Biochemist: Our minibinder covers a mostly helical surface of a bacterial plasmid stabilization protein, along with a neighbouring strand and loop.

The target sequence is MKAVVFQEDAETEMLEAAAYYEAQQDDLGRRFLAAVQDAINRILLNPSLYPVVEFDVQRCLTKIFPFGVLFRNRPDKIEVIAVMHLHRDPNYWQERRG

The starting binder is SEEELEEEVEEEVRGLSEEEIAAVLRRRAEEIAKVFARGPAQVGLKSVEGEPGVLRRITEKYLPWNLYFDLLKAIFEAYRLAR

Predicted complex (target, then binder):
């Protein structure tokens, strides 16, 4: 029963994406948030299933939406460090590895 | 007001179980969304750079992540209905 903790930048970009999608089509922002929630549930069920993208950071893809949830599997928590659009430069989150 | 809502929520959740706290926040989601449902700032969870919004701090303090996502979805639904 691990806690899930978002880095502030990850939460901010997730909410910005949700707002963007909602502006594109009614209900799309809510559905985006549901897709992120689903990805996190899948991470919690078995975090080892997801590929390592750098050192101790893994990525779980959302369904339908072109996003990856970048996370660290800590002993006591899942730490979400980015909610990243797959077409972005993958290096922008490296400062967050902390 | 935003400050008044925060005070009401803190008082209302005093002594409640996590499930009861989540129910209070879910019930209040429409009220919260009405206050913040005005375009790009409609979520209210990121009202200023470098400072988390009042709602984000309350929900992070009192809700497990899954119920926090349920609240977020309700806020976006209220934003949609306000348009």
């Amino acid at each position: 029963m691990k806690a899930v903790v978002f880095q502030e930048d990850a939460e901010t970009e997730m909410l910005e994406a949700a707002a963007y999608y909602e502006a594109q089509q009614d209900d799309l922002g809510r559905r985006f948030l549901a897709a992120v929630q689903d990805a996190i549930n899948r991470i919690l069920l078995n975090p080892s299933l997801y590929p390592v993208v750098e050192f101790d950071v893994q990525r779980c893809l959302t369904k339908i939406f072109p996003f990856g949830v970048l996370f660290r599997n800590r002993p006591d928590k899942i730490e979400v460090i980015a909610v990243m659009h797959l077409h972005r430069d993958p290096n922008y989150w490296q400062e967050r590895r902390g | 007001s935003e400050e008044e809502l925060e005070e009401e929520v803190e008082e209302e959740v005093r002594g409640l179980s996590e499930e009861e706290i989540a129910a209070v926040l879910r019930r209040r989601a429409e009220e919260i969304a009405k206050v913040f449902a005005r375009g790009p700032a409609q979520v209210g969870l990121k009202s200023v750079e470098g400072e988390p919004g009042v709602l984000r701090r309350i929900t992070e303090k009192y809700l497990p992540w899954n119920l926090y996502f349920d609240l977020l979805k309700a806020i976006f639904e209220a934003y949609r209905l306000a348009r």

How do they meet?

Structural biologist: Mainly through the binder's fifth helix, which lays W65, F69, L72 and F76 against the target. Every structure and change in binding we discuss is computed rather than measured.

Biochemist: Take K73F+F76I in that helix. K73 touches target R30 and A34 and hydrogen-bonds to Q37, while F76 covers target A18, A19, E22, G29, R30 and L33. Does this design outperform the start?

Structural biologist: Yes, by a wide predicted margin, so it becomes the current lead. F73 lies against target R30, L33, A34 and Q37, while I76 gives up A19 and R30. Removing a positive charge beside target R30 may help, as may the added packing, but neither mutation is tested alone.

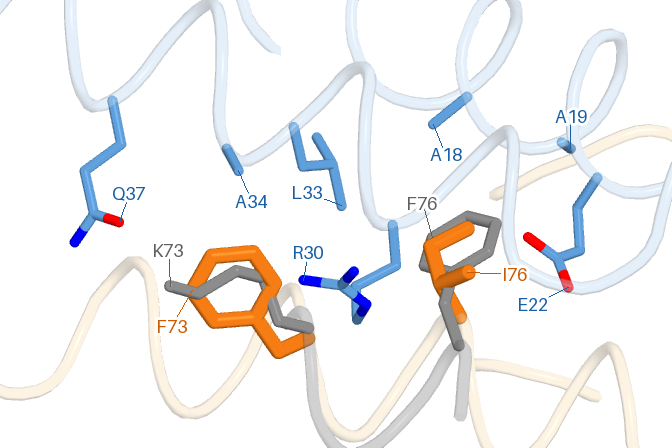
K73F+F76I near target A18, E22, R30, L33 and Q37, with old side chains gray, new ones orange and target residues blue. Here and below, any dashes link polar atoms that lie close in one sampled model; the discussion ignores those that don't recur across predictions.

Biochemist: In helix 3, S47 touches target T12 and V48 has no steady partner. F69 sits among target F6, M14, V36, Q37 and I40. Is the binder improved by S47T+V48E+F69M?

Structural biologist: It appears not; predicted binding worsens greatly. T47 and E48 make no lasting contact, and M69 reaches only target L33 and Q37. Taking the ring out of that hydrophobic pocket is a plausible cause, though the other mutations may contribute.

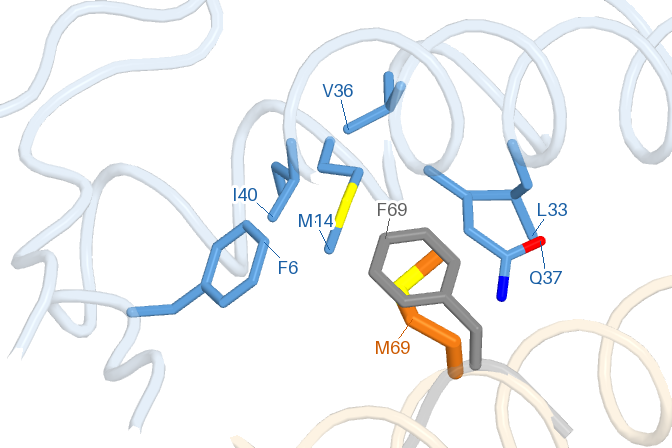
F69M among target F6, M14, L33, V36, Q37 and I40.

Biochemist: With F69 in that pocket, F73 over target L33 and A34, and I76 beside target A18 and E22, what does F69M+F73Q+I76F do to affinity?

Structural biologist: It lowers the modelled affinity sharply. Q73 hydrogen-bonds to target Q37 and F76 regains A19 and R30, but M69 misses target F6 and I40, and the binder shifts. Both designs containing F69M fare badly, which casts suspicion on it without isolating it.

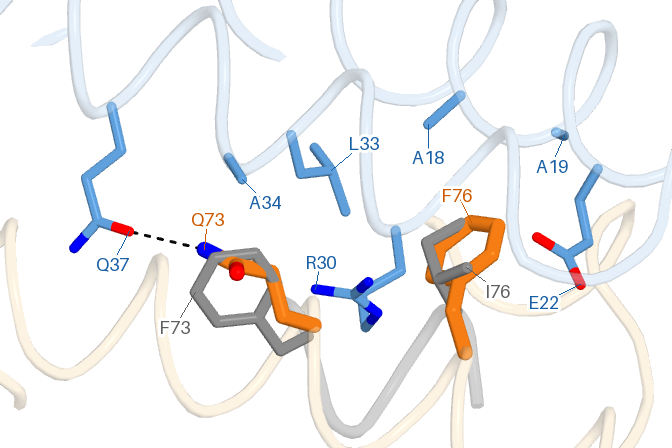
F73Q+I76F near target A19, E22, R30, L33 and Q37.

Biochemist: Neither Q42 in helix 3 nor G53 in helix 4 steadily touches the target, while I76 meets target A18, E22, G29 and L33. If we introduce Q42E+G53R+I76F, should we expect improvement?

Structural biologist: Yes, a large improvement is expected, and this becomes the current lead. In a shifted pose, E42 rests on target A19 and Y20, R53 forms a salt bridge with target E8, and the restored F76 reaches target A19. Binder A41 and L45 also gain contacts. The benefit probably comes from a broader interface, though I cannot divide the credit.

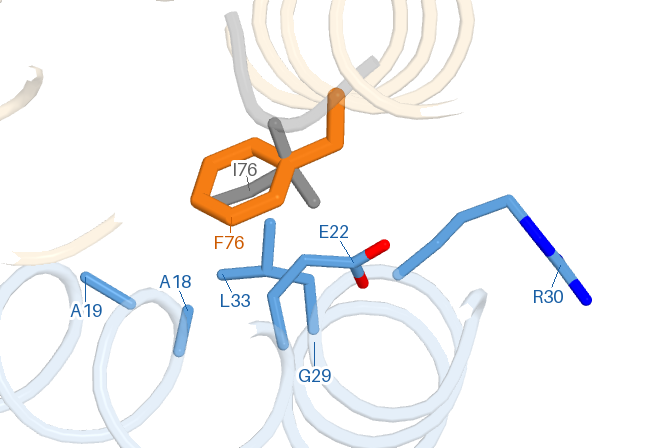
I76F against target A18, A19, E22, G29, R30 and L33.

Biochemist: Consider E42L+R56Q+R57D. E42 has those new contacts. In helix 4, R56 pairs with target E11 and hydrogen-bonds to the backbone of target F6, while R57 has no steady partner. How does this design compare?

Structural biologist: It is predicted to bind far more weakly than the current lead. No reliable placement emerges, so its contacts are unknown. Removing arginines and adding an aspartate could suit the target's acidic E8 and E11 poorly.

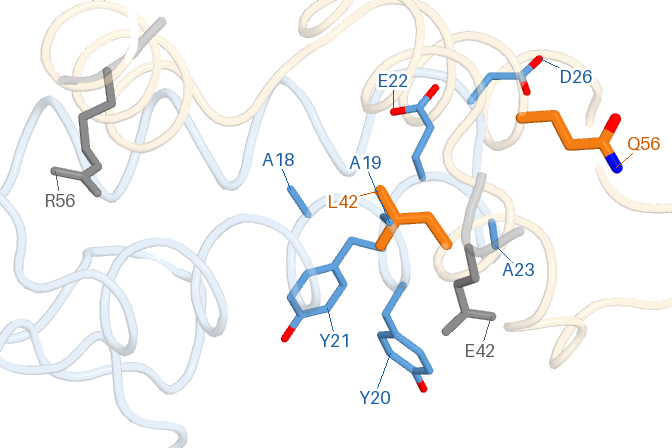
E42L+R56Q laid onto the earlier design's pose, with target A18, A19, Y20, E22 and A23.

Biochemist: N66, in helix 5, only grazes target Q37. Does N66E outperform the current lead?

Structural biologist: No, they are predicted to perform alike, and N66 stays. E66 also just brushes target Q37, suggesting that this position contributes little.

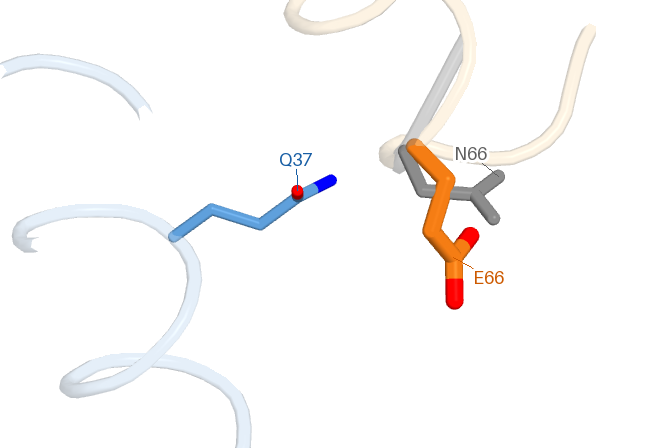
N66E beside target Q37.

Biochemist: Its neighbour W65 spreads across target V4, Q37, I40, N41 and L44. Is the binder improved by W65Y?

Structural biologist: It appears not; computed binding is much worse. Tyrosine keeps target V4, I40 and L44 and hydrogen-bonds to N41, but loses Q37. That bond apparently cannot replace tryptophan's broad surface.

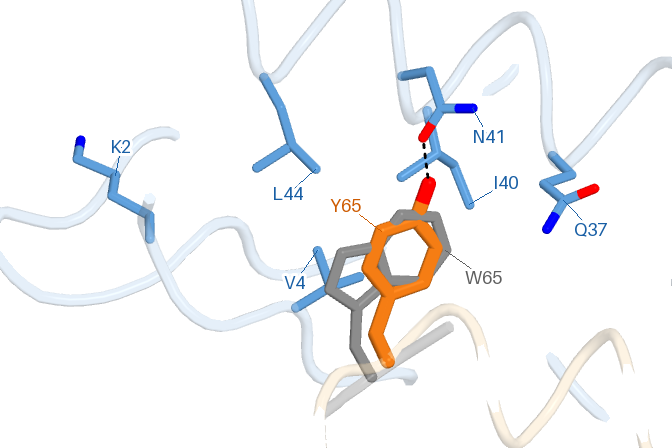
W65Y near target V4, Q37, I40, N41 and L44.

Biochemist: E60, in helix 4, touches target V5 and hydrogen-bonds to the backbone of target F6. E42 rests on target A19 and Y20. What does E42K+E60R do to affinity?

Structural biologist: Predicted affinity falls steeply. R60 leaves the strand for a salt bridge with target E11, K42 has no stable contact, and binder A41 and L45 lose packing. The new charge pair seems a poor trade for the backbone bond and those helix 3 contacts.

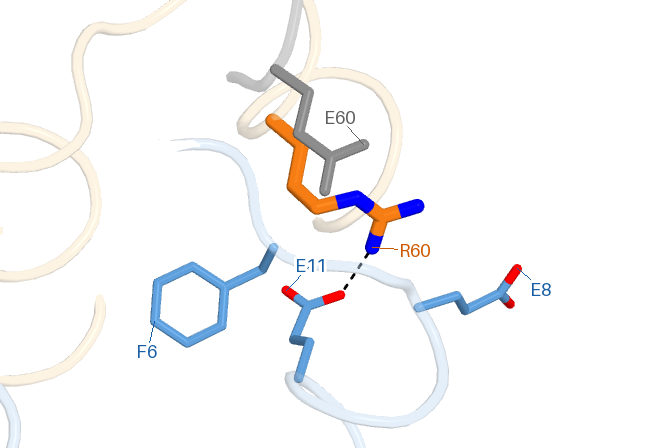
E60R with target F6, E8 and E11, the old binder laid onto the new pose.

Biochemist: Return to W65, on the target patch around V4 and I40. Should we expect W65F to improve the binder?

Structural biologist: No, expect a decline. F65 retains only target V4 and I40, losing Q37, N41 and L44. Together with tyrosine, this suggests that the patch needs tryptophan's reach, beyond simply an aromatic ring.

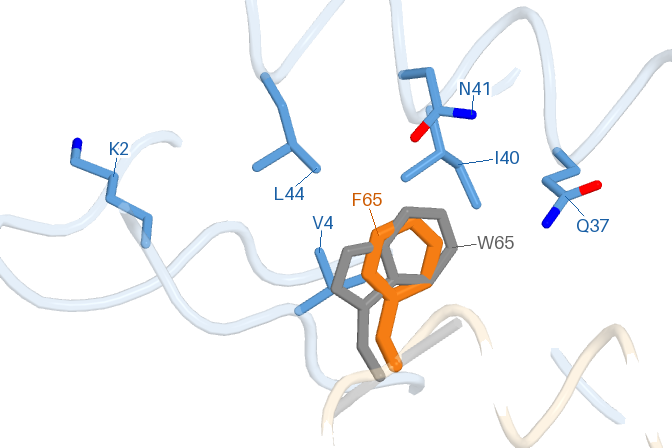
W65F near target V4, Q37, I40, N41 and L44.

Biochemist: L72 sits against target L15 and L33, E42 against A19 and Y20, and E60 along the target strand. Describe how E42I+E60D+L72A binds compared with the current lead.

Structural biologist: Much more weakly in the prediction, with no trustworthy pose. Aspartate may be too short to reach the strand's backbone, and alanine may leave a hydrophobic gap, but there are no contacts to confirm either idea.

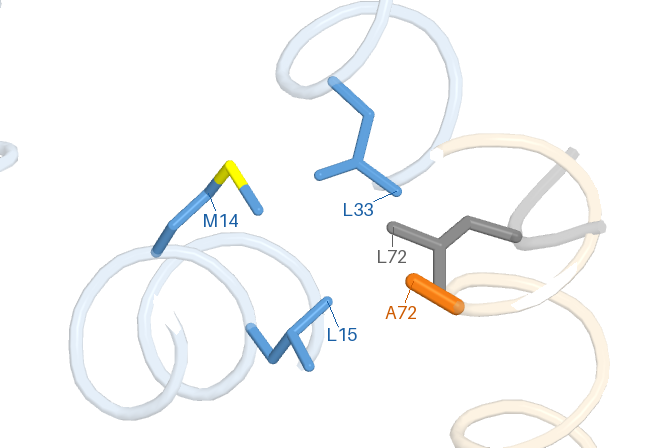
L72A with target M14, L15 and L33.

Biochemist: R80, in helix 5, touches the target loop at D26 and forms a salt bridge with D27. E60 holds the strand, and N66 skims target Q37. Does E60M+N66Q+R80H outperform the current lead?

Structural biologist: No, it is predicted to underperform badly. M60 touches target F6 without the backbone bond, and Q66 stays marginal. H80 hydrogen-bonds to target E22 but lacks the salt bridge, and helix 3 loses some packing. Either missing polar link could matter.

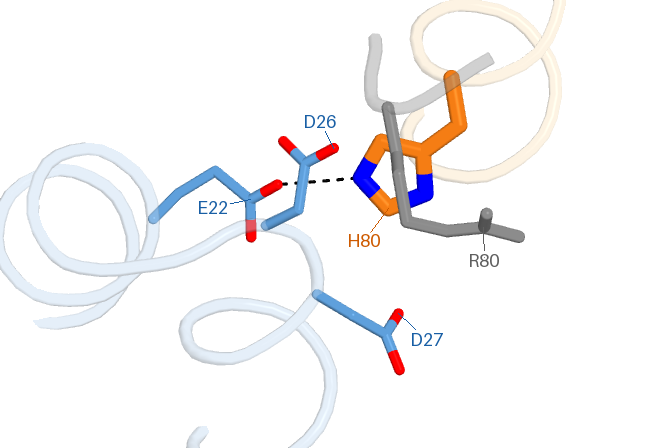
R80H near target E22, D26 and D27.

Biochemist: G44, in helix 3, has no steady contact. W65 covers its patch, and F73 lies on target R30, L33, A34 and Q37. Is the binder improved by G44A+W65F+F73E?

Structural biologist: It appears not; modelled binding drops a long way. A44 finds no partner, F65 again keeps just target V4 and I40, and E73 keeps just R30 and A34. W65F is unfavorable alone, so it likely explains part of the loss.

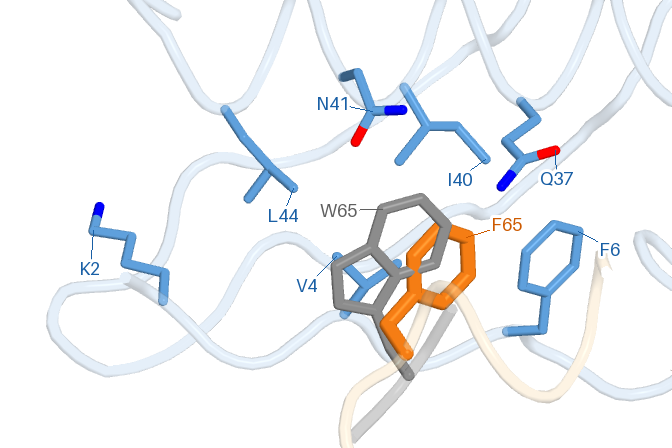
W65F with target V4, F6, Q37, I40, N41 and L44.

Biochemist: What does E42F+E60L+F69T do to affinity? It replaces the residues on target A19 and Y20, on the strand, and in the pocket around target M14 and V36.

Structural biologist: It greatly lowers predicted affinity, and the binder cannot be placed with confidence. Threonine probably underfills the pocket, and leucine's side chain cannot hydrogen-bond to the strand, but their effects are not separated from that of E42F.

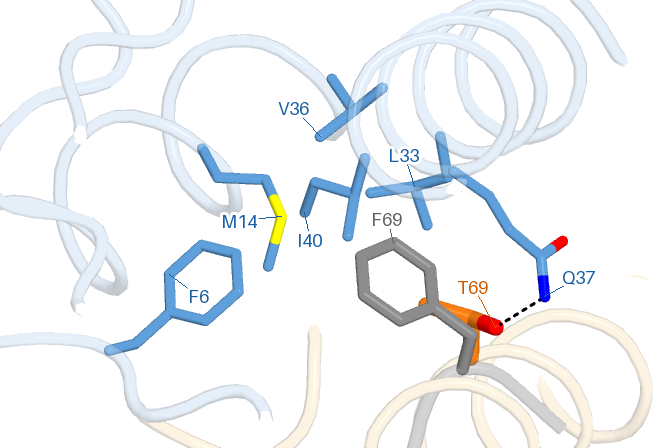
F69T with target F6, M14, L33, V36, Q37 and I40.

Biochemist: R53 pairs with target E8 and touches E11, while E60 bonds to the backbone of target F6. If we introduce R53K+E60F, should we expect improvement?

Structural biologist: No, expect a large decline. K53 touches target E8 without a salt bridge, and F60 lies on target V5, F6 and E11 without the backbone bond. Binder A41 and E42 also lose target A19. New contacts from binder E2 and E6 apparently do not compensate.

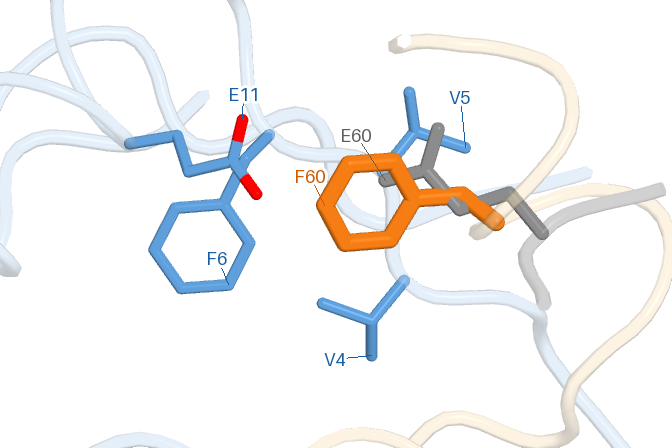
E60F beside target V4, V5, F6 and E11.

Biochemist: F73D replaces the ring lying on target R30, L33, A34 and Q37. How does that design bind?

Structural biologist: About as well as the current lead, by prediction, so F73 stays. D73 exchanges the packing for a salt bridge with target R30, which binder F76 and E77 now also touch. Charge pairing seems able to substitute for the ring, hinting that losing lysine mattered in the earlier gain.

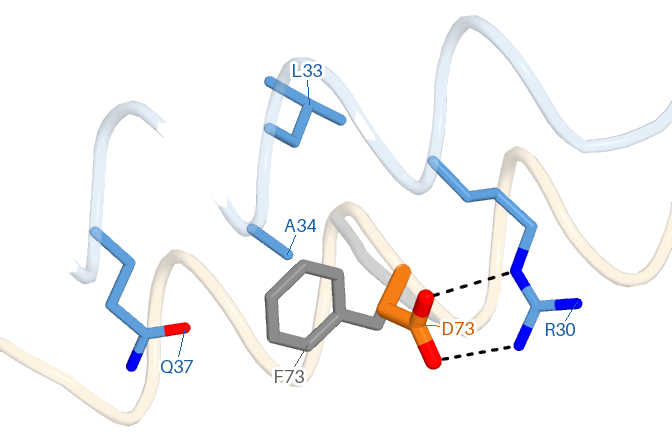
F73D near target R30, L33, A34 and Q37.

Biochemist: Y79, in helix 5, leans on target E22. Does Y79H outperform the current lead?

Structural biologist: Yes, it is predicted to bind better and becomes the current lead. H79 hardly reaches target E22, binder E42 gains target A23, and binder E77 comes near the like-charged target D27. A smaller side chain might let the binder settle differently, but these contacts do not clearly explain the gain.

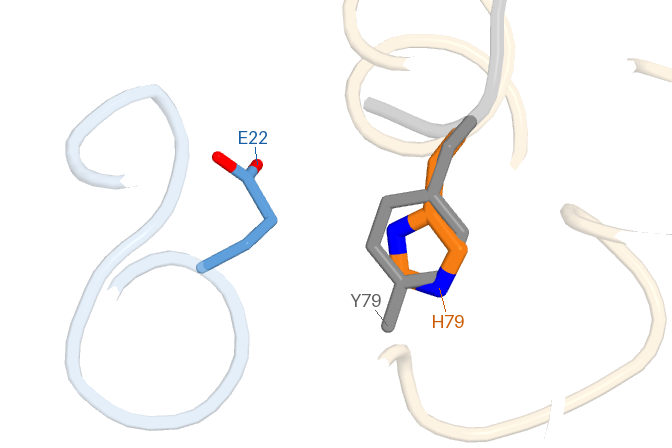
Y79H beside target E22.

Biochemist: E42 now touches target A19, Y20 and A23, and F73 still covers target R30, L33, A34 and Q37. Is this binder improved by E42Q+F73D?

Structural biologist: It appears not; predicted binding holds steady, and neither mutation is kept. Q42 retains target A19 and Y20, and D73 again pairs with target R30. This suggests that position 42 need not be charged.

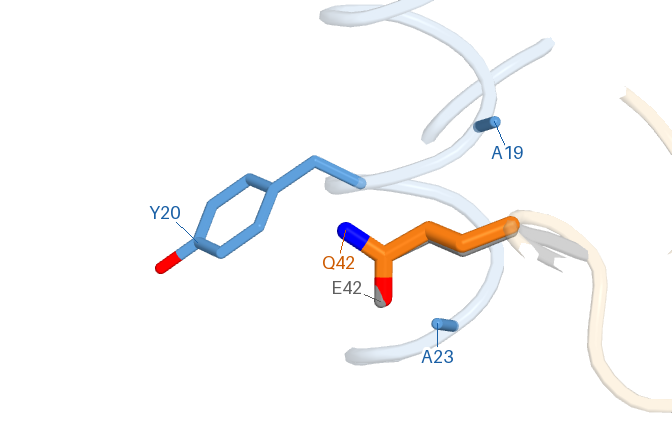
E42Q near target A19, Y20 and A23.

Biochemist: Which design is best overall?

Structural biologist: The one carrying Q42E+G53R+K73F+Y79H, with the original F76 restored. It is predicted to bind far better than the start, and its interface is modelled with confidence.

Its sequence is SEEELEEEVEEEVRGLSEEEIAAVLRRRAEEIAKVFARGPAEVGLKSVEGEPRVLRRITEKYLPWNLYFDLLFAIFEAHRLAR

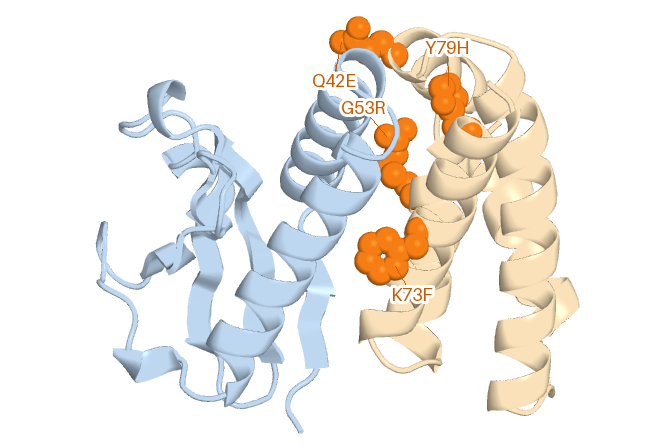
The whole final complex, with the target pale blue, the binder pale orange and side chains that differ from the start as orange spheres.

Biochemist: What does this target want from a binder?

Structural biologist: The predictions favor large hydrophobic side chains along helix 5: W65 over target V4, I40 and L44, F69 in the pocket by target M14 and V36, and L72 and F76 beside target L33. The case for tryptophan is clearest, since the others change only in combinations. Position 73 accepts phenylalanine for packing or aspartate for pairing with target R30, and histidine is preferred to tyrosine at 79.

Around that core, they favor well-matched polar links: R53 to target E8, R56 to target E11, E60 to the backbone of target F6, and R80 to target D27. Helix 3 should stay against target A19 and Y20, with glutamate or glutamine at 42. They argue against smaller rings at 65 and, less directly, against shrinking 69 or 72 or giving up those salt bridges and backbone bonds, even when a replacement makes new contacts of its own.